Changing a nanobody against an archaeal protein adenylyltransferase

Our target is a protein adenylyltransferase from Archaea: MNKRKIAEKFSKSLDYPGIERVILFGSVARREDKEDSDIDLLIISANKIEAKNEVMRKVTDVLLETGIYVSAKVISPDEFERLQNTHFISQVKKEGVPIG

Our starting nanobody, numbered sequentially along its chain, is: QVQLVESGGGSVQAGGSLRLSCAASGTTLSIYIVGWFRQAPGKEREGVAALNGGDGSTYYADSVKGRFTVSLDNAKNTVYLQMNSLKPEDTALYYCAAFLIDDDAGDDGDYPRYWGQGTQVTVSA

Predicted complex (target, then binder):
Amino acid sequence: MNKRKIAEKFSKSLDYPGIERVILFGSVARREDKEDSDIDLLIISANKIEAKNEVMRKVTDVLLETGIYVSAKVISPDEFERLQNTHFISQVKKEGVPIG
Amino acid sequence: QVQLVESGGGSVQAGGSLRLSCAASGTTLSIYIVGWFRQAPGKEREGVAALNGGDGSTYYADSVKGRFTVSLDNAKNTVYLQMNSLKPEDTALYYCAAFLIDDDAGDDGDYPRYWGQGTQVTVSA
């Protein structure tokens, strides 16, 4: 199964309206992923606690269905702005692929 | 350092029961998704059941719903897989794995995940 398509399906399945952005990064975004690679996502959402609950439900569904772990980081819009100059967020901005 | 140790595998006749254990040391399972996976010879590894250590939610593959139950004993830091009404197609090497639920923003390091060594379950017709 194509991991990019799995990530896109995952993003579409998220049912919490506070989620503002879903960004694919890491090896899948760079097209360097191997069979055992995680799908790395950055999810920007208001109401971080509620978003994490929905995200973890879907992460677990995908894990059982495909054996692939979606490694999702959930941050608030304020955290995203505060951390913009870190190496991590800079790399996500450079290589990330918006998928939701 | 985190270690997962599986036990409880063995041979049973169809219709029988087994209880697998996944004992963790070096961390608490409350911050992980703990999943059970299995792989039969010549097949791809597949997910069987999972438990969110943080909120206790449980998840099951359709092939095992109603027959398998995953649970967590926080005092023993151990996740169990109770397998009832076993069928020959449940024969496989069973693994537990722990996946970190959350990590702080601003860290692109590898997220820790841990696998046990596997325990064999064999179900004869």

Every structure and outcome here is a computational prediction, and nothing comes from an assay.

We begin in the binder's CDR3 loop, with D to Q at position 103. Predicted binding with this change improves. The aspartate only grazes the target's K73, and the glutamine makes no steady contact in this pose, so the contacts don't explain the gain. This design becomes the incumbent, the best so far and the one we build on.

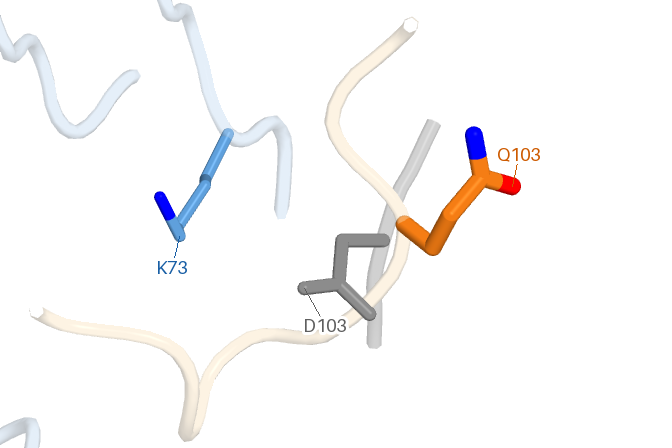
D to Q at position 103, with the old side chain gray, the new one orange and the target's K73 blue. Dashes in these pictures mark polar contacts in a single prediction; the text follows the consensus of the predictions, so the two can differ.

Now take Y to L at position 59, in CDR2. For this variant, we'd expect binding to be far weaker than the incumbent's. The tyrosine lies against R57 and T60 on a target helix. Leucine keeps T60 and picks up D61 and L64, but lets go of R57. An aromatic ring is a good partner for arginine, and that lost packing may be what hurts. We keep the tyrosine.

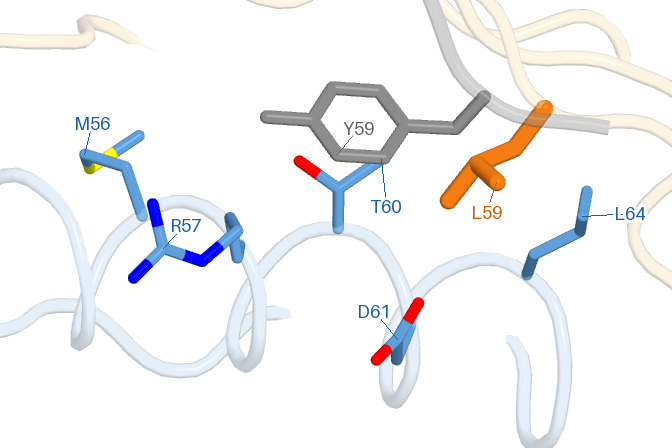
Y to L at position 59, beside the target's R57, T60, D61 and L64.

Back in CDR3, we try P to K at position 112. Relative to the incumbent, this makes the modelled interaction stronger. Proline has no steady partner on the target, whereas lysine forms a salt bridge with the target's D40. A long, positively charged side chain seems to suit this acidic spot, and we carry it forward.

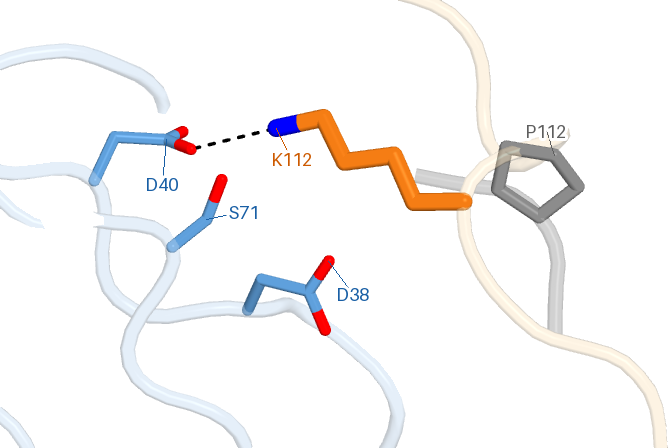
P to K at position 112, near the target's D38, D40 and S71.

The next design pairs G to R at position 54, in CDR2, with D to S at position 102, in CDR3. Incorporating both is predicted to boost affinity. Position 54 has no steady contact before or after. At 102, the aspartate only brushes the target's K73, while serine hydrogen bonds to it through both backbone and side chain. The pose shifts, and the binder's D108 gains a salt bridge to that same lysine. The contacts point toward the serine, but this design can't separate the changes. Both join the incumbent.

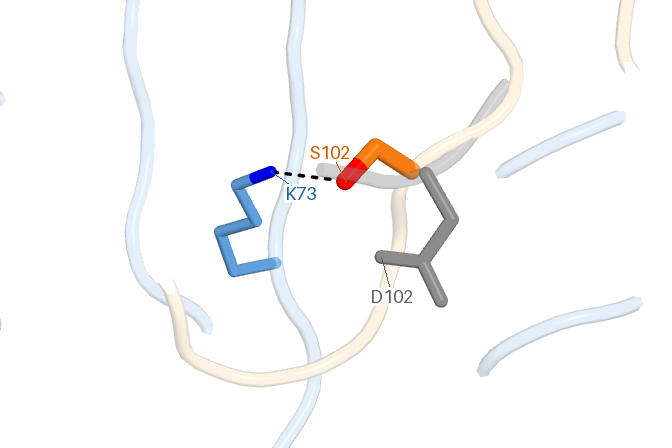
D to S at position 102, next to the target's K73.

Consider V to M at position 34, in CDR1, with Y to K at position 111, in CDR3. With these introduced, the computed affinity falls. Neither position holds the target steadily in the incumbent or the variant, and the binder's S102 even gains a hydrogen bond to the backbone of the target's A72. The contacts leave the loss unexplained, and we drop both changes.

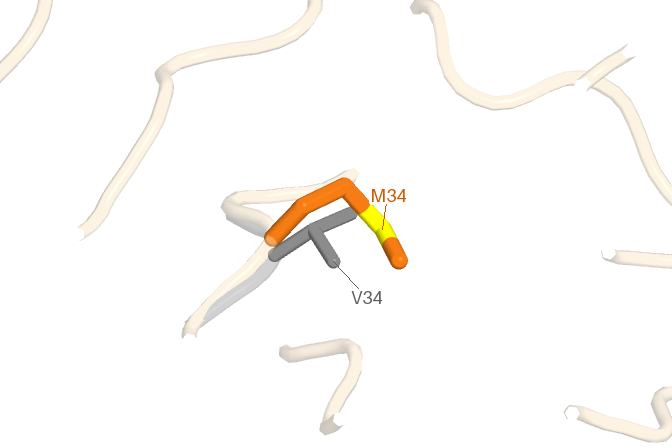
V to M at position 34, with no target residue close enough to draw.

Next comes Q to L at position 103. Predicted binding by this variant trails the incumbent's. In the current pose, the glutamine rests against the target's K52 and M56, pairs backbone to backbone with V74, and hydrogen bonds to the backbone of K52. Leucine preserves everything except that bond to K52, which its nonpolar side chain cannot make. That is the likely cost, and glutamine stays.

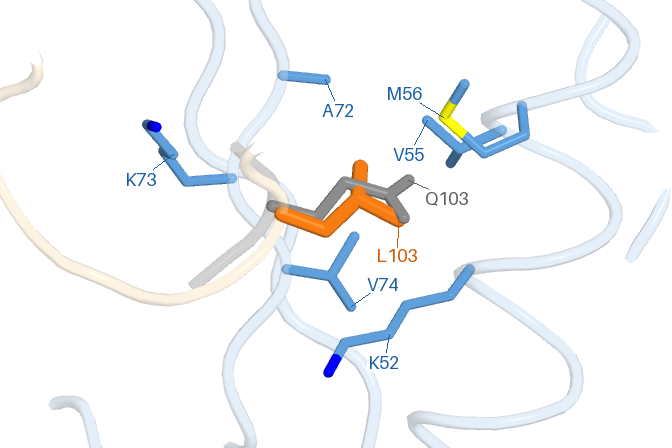
Q to L at position 103, among the target's K52, M56 and V74.

Further along CDR3, we try A to V at position 105. Predicted binding holds about level. Alanine touches the target's F88, and the larger valine reaches I75 as well, but the binder's I101 loses its packing against the target's M56. One hydrophobic contact may simply be traded for another. The incumbent is unchanged.

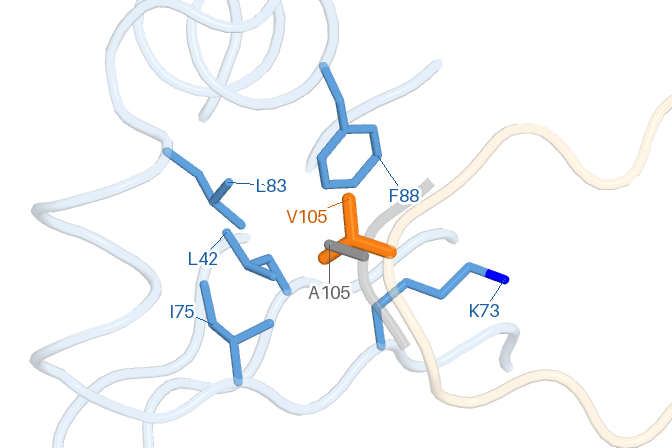
A to V at position 105, facing the target's I75, L83 and F88.

Now we combine N to D at position 52, in CDR2, with Q to L at position 103. We'd expect binding on par with the incumbent's. Leucine again lacks the hydrogen bond to the backbone of the target's K52, while the binder's residue 52 only skims the target's M56 in either form. Since leucine alone does worse, the aspartate appears to compensate, though its contacts don't show how. Neither change is kept.

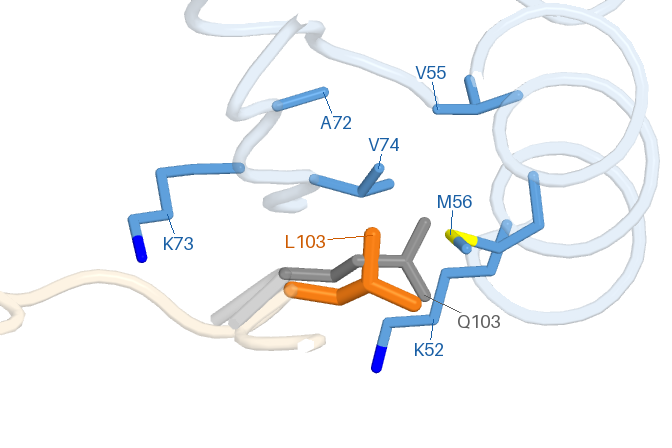
Q to L at position 103, with the target's K52, V55, M56 and V74.

Take N to D at position 52, Q to L at position 103 and A to V at position 105 together. Relative to the incumbent, they make the modelled interaction neither stronger nor weaker. Positions 52 and 103 behave as we just saw, and valine sits against the target's K73, I75 and F88. The binder's R54 and Y111 gain packing against the target's M56 and D38, respectively, but its D108 and K112 lose their salt bridges. Added packing plausibly balances lost charge pairing, and the incumbent stands.

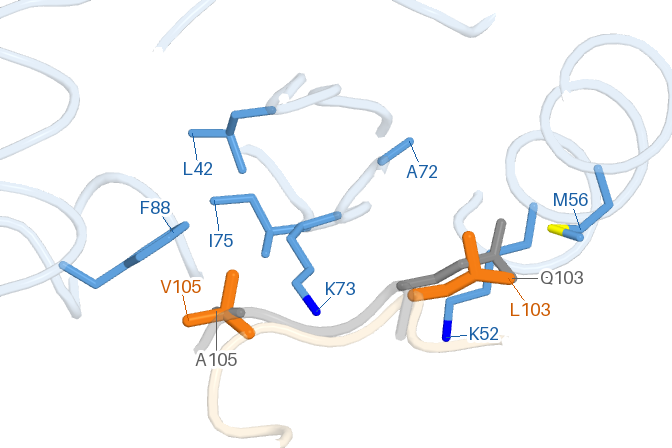
Q to L at position 103 and A to V at position 105, with the target's K52, M56, K73, I75 and F88.

Here is Y to Q at position 59 with K to S at position 112. Incorporating these is expected to reduce affinity. Glutamine keeps the target's T60 and hydrogen bonds to D61, but gives up R57. Serine loses the salt bridge to the target's D40, and the bridge from the binder's D108 to the target's K73 goes too. Either change could be responsible, and we keep neither.

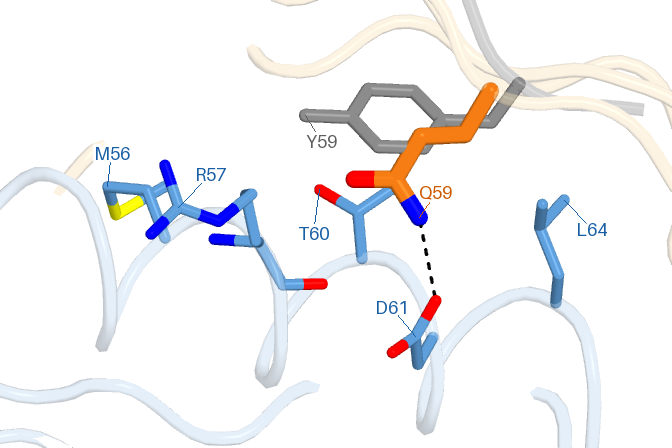
Y to Q at position 59, beside the target's R57, T60 and D61.

What about S to D at position 102, which restores the starting residue? With it introduced, predicted affinity falls. The serine's hydrogen bonds to the target's K73 vanish, and aspartate merely grazes the target's K52. The binder's D108 also loses its salt bridge, although its Q103 finds new contacts with the target's S71 and K73. This isolates serine as useful, and shows that an acid near lysines need not pair with them. Serine stays.

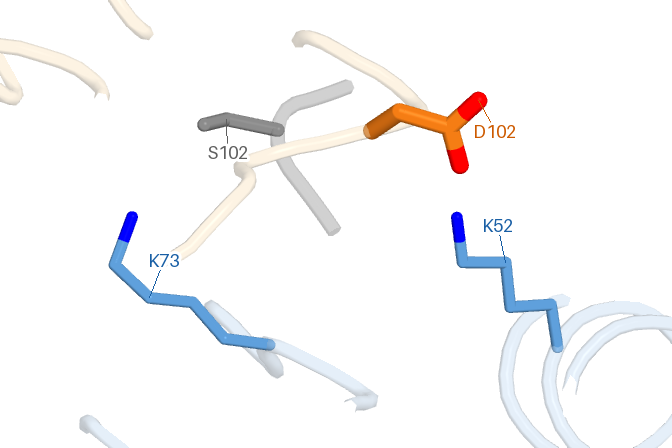
S to D at position 102, near the target's K52 and K73.

The next design has Y to L at position 59 and, in CDR3, L to Y at position 100 and Q to L at position 103. Its computed binding resembles the incumbent's. This time the binder's L59 retains the target's R57 and T60 and adds D61, which may be why it is tolerated. Position 100 loses its backbone hydrogen bond to the target's Y69, and L103 swaps the hydrogen bond to the target's K52 for packing against V55 and A72. Elsewhere, packing rearranges around the target's L63, L64 and Y69, and the binder's D108 loses its bridge. We can't apportion these effects, and the incumbent remains.

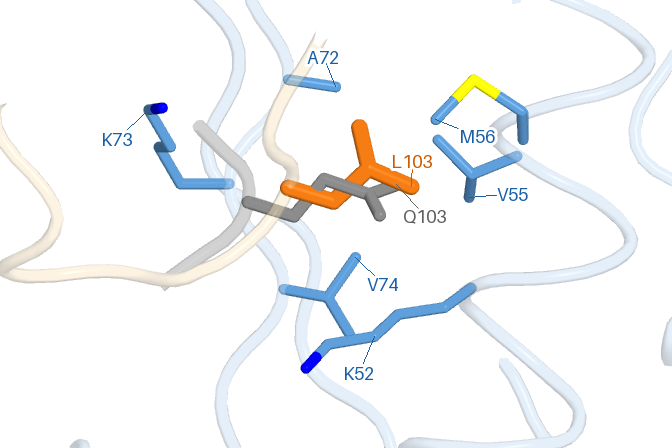
Q to L at position 103, alongside the target's K52, V55, M56 and A72.

Within CDR3, we now make S to D at position 102, Q to Y at position 103 and G to N at position 106. Predicted binding worsens sharply. Aspartate forfeits the hydrogen bonds to the target's K73, and the binder's D108 loses its bridge again. Tyrosine leaves the glutamine's target partners, K52, M56 and V74, for D40 and S71. Asparagine leans on the target's F88, which glycine hardly reaches. The new contacts apparently can't replace the loop's old ones, and we discard the set.

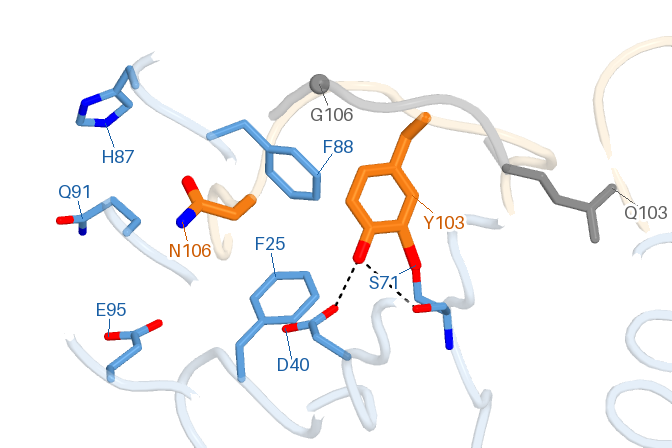
Q to Y at position 103 and G to N at position 106, with the old binder laid onto the new pose near the target's D40, S71 and F88.

Next are I to V at position 33, in CDR1, with L to I at position 100 and R to E at position 113, in CDR3. We'd expect binding far weaker than the incumbent's. Position 33 moves from the target's M56 to T60, and position 100 loses its backbone bond to the target's Y69. Arginine engages the target's D36 and D38, whereas glutamate leaves that acidic loop and hydrogen bonds to Y69. The pose shifts, shedding contacts with the target's L64, F88 and K73. Charge repulsion is a reasonable suspect, but it isn't isolated. Nothing carries forward.

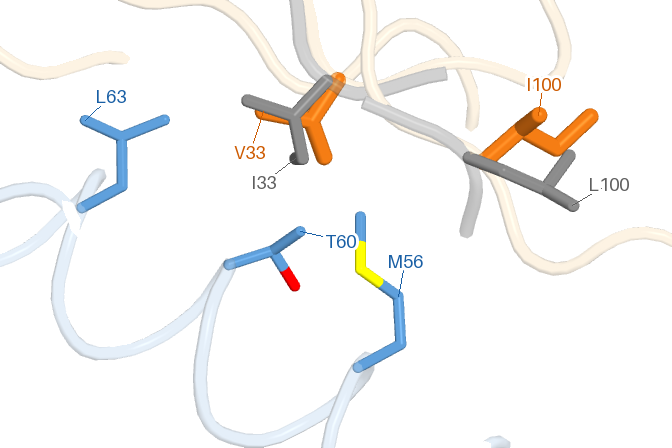
I to V at position 33 and L to I at position 100, with the old binder laid onto the new pose by the target's M56, T60 and L63.

Now try F to T at position 99 with S to G at position 102, both in CDR3. Relative to the incumbent, they make the predicted interaction much weaker. In the incumbent, the phenylalanine nestles against the target's L63 and Y69, and the serine bonds to K73. The variant can't be placed reliably, so we have no new contacts to read. Losing the ring and loosening the loop might both contribute. We keep the incumbent.

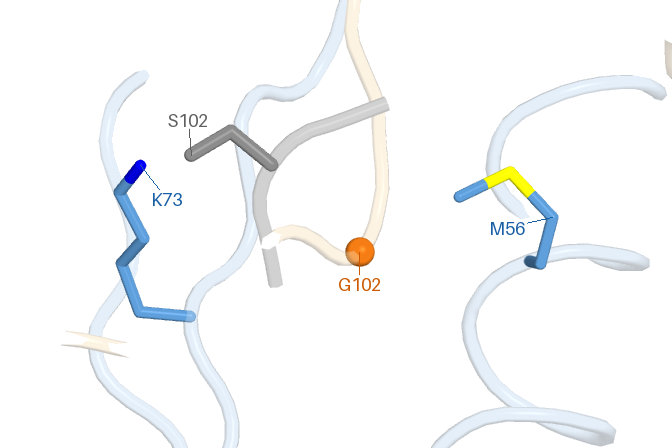
S to G at position 102, with the variant laid onto the earlier design's pose near the target's M56 and K73.

Then there is R to S at position 113 alone. Incorporating it is predicted to reduce affinity. Arginine lies against the target's D36, hydrogen bonds to its backbone and forms a salt bridge with D38. Serine scarcely reaches D38, so it is probably too short to bond with this loop. We set it aside.

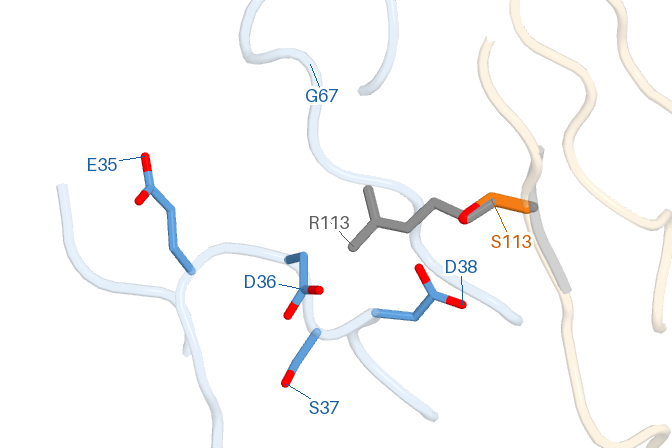
R to S at position 113, by the target's D36, S37 and D38.

Consider N to D at position 52, A to V at position 105 and R to Q at position 113. With these introduced, the computed affinity rises. The binder's D52 still only skims the target's M56. Valine settles against the target's I75 and L83 in place of F88, and glutamine replaces the arginine's contacts with a hydrogen bond to D38. The binder's R54 also gains packing against the target's M56, and its S102 a backbone hydrogen bond to the target's K52. No single change can claim the credit, and together they give us a new incumbent.

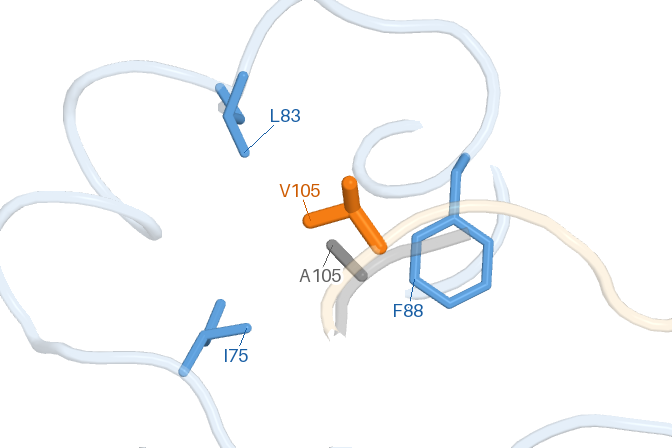
A to V at position 105, with the target's I75, L83 and F88.

From there, we make Q to M at position 113. Predicted binding by this variant trails the incumbent's by a wide margin. Glutamine hydrogen bonds to the target's D38, while the methionine variant has no trustworthy pose to inspect. Methionine is similar in size but cannot donate that bond, which suggests that polarity matters here. Glutamine stays.

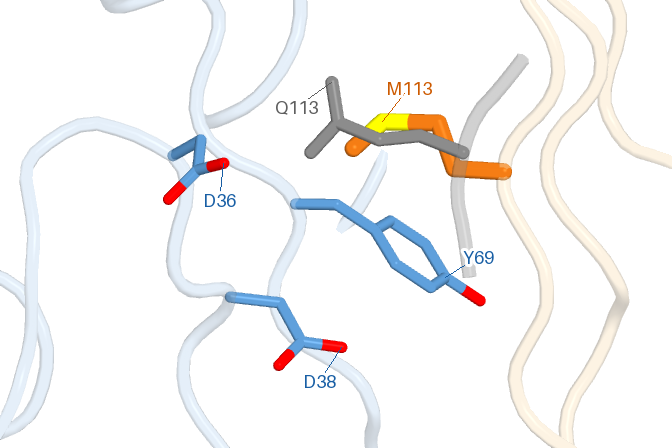
Q to M at position 113, near the target's D36, D38 and Y69.

That leaves the incumbent as our best design overall: QVQLVESGGGSVQAGGSLRLSCAASGTTLSIYIVGWFRQAPGKEREGVAALDGRDGSTYYADSVKGRFTVSLDNAKNTVYLQMNSLKPEDTALYYCAAFLISQDVGDDGDYKQYWGQGTQVTVSA

It carries D52, R54, S102, Q103, V105, K112 and Q113, and is predicted to bind far better than the start, with a confidently modelled interface.

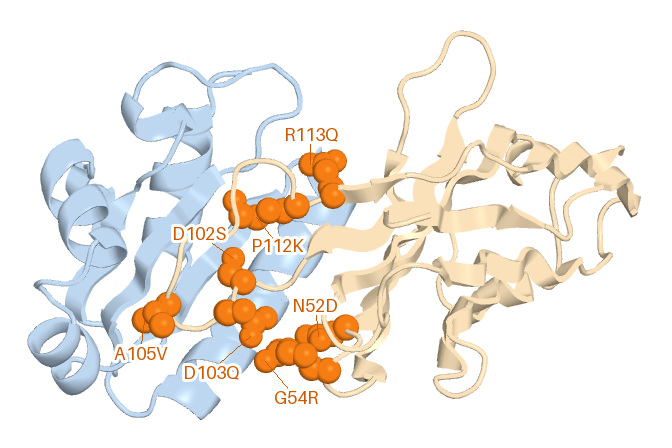
The whole final complex, with the target pale blue, the binder pale orange and the side chains that differ from the start as orange spheres.

So what does this target want from a binder? Around its helix, the predictions favor hydrophobic and aromatic packing: the binder's I33 and I101 on the target's M56, F37 and A50 on its L63 and L64, F99 on its L63 and Y69, and Y59 on its R57 and T60. Near the target's K73, they favor a small hydrogen-bonding serine at binder position 102, with D108 supplying a salt bridge. Glutamine is preferred at 103 in single changes, although it isn't among the final design's steady contacts. Valine at 105 fits the target's I75 and L83, but brings no predicted gain alone.

At the target's acidic patch, the predictions favor lysine at binder position 112 to pair with D40, and a long hydrogen-bond donor, glutamine or arginine, at 113 to reach D38. They argue against short or nonpolar residues at 113 and, less directly, acidic ones, against aspartate at 102, and against changes at 59 that give up the target's R57. Shrinking the binder's F99 also looks risky, though we never see that change alone.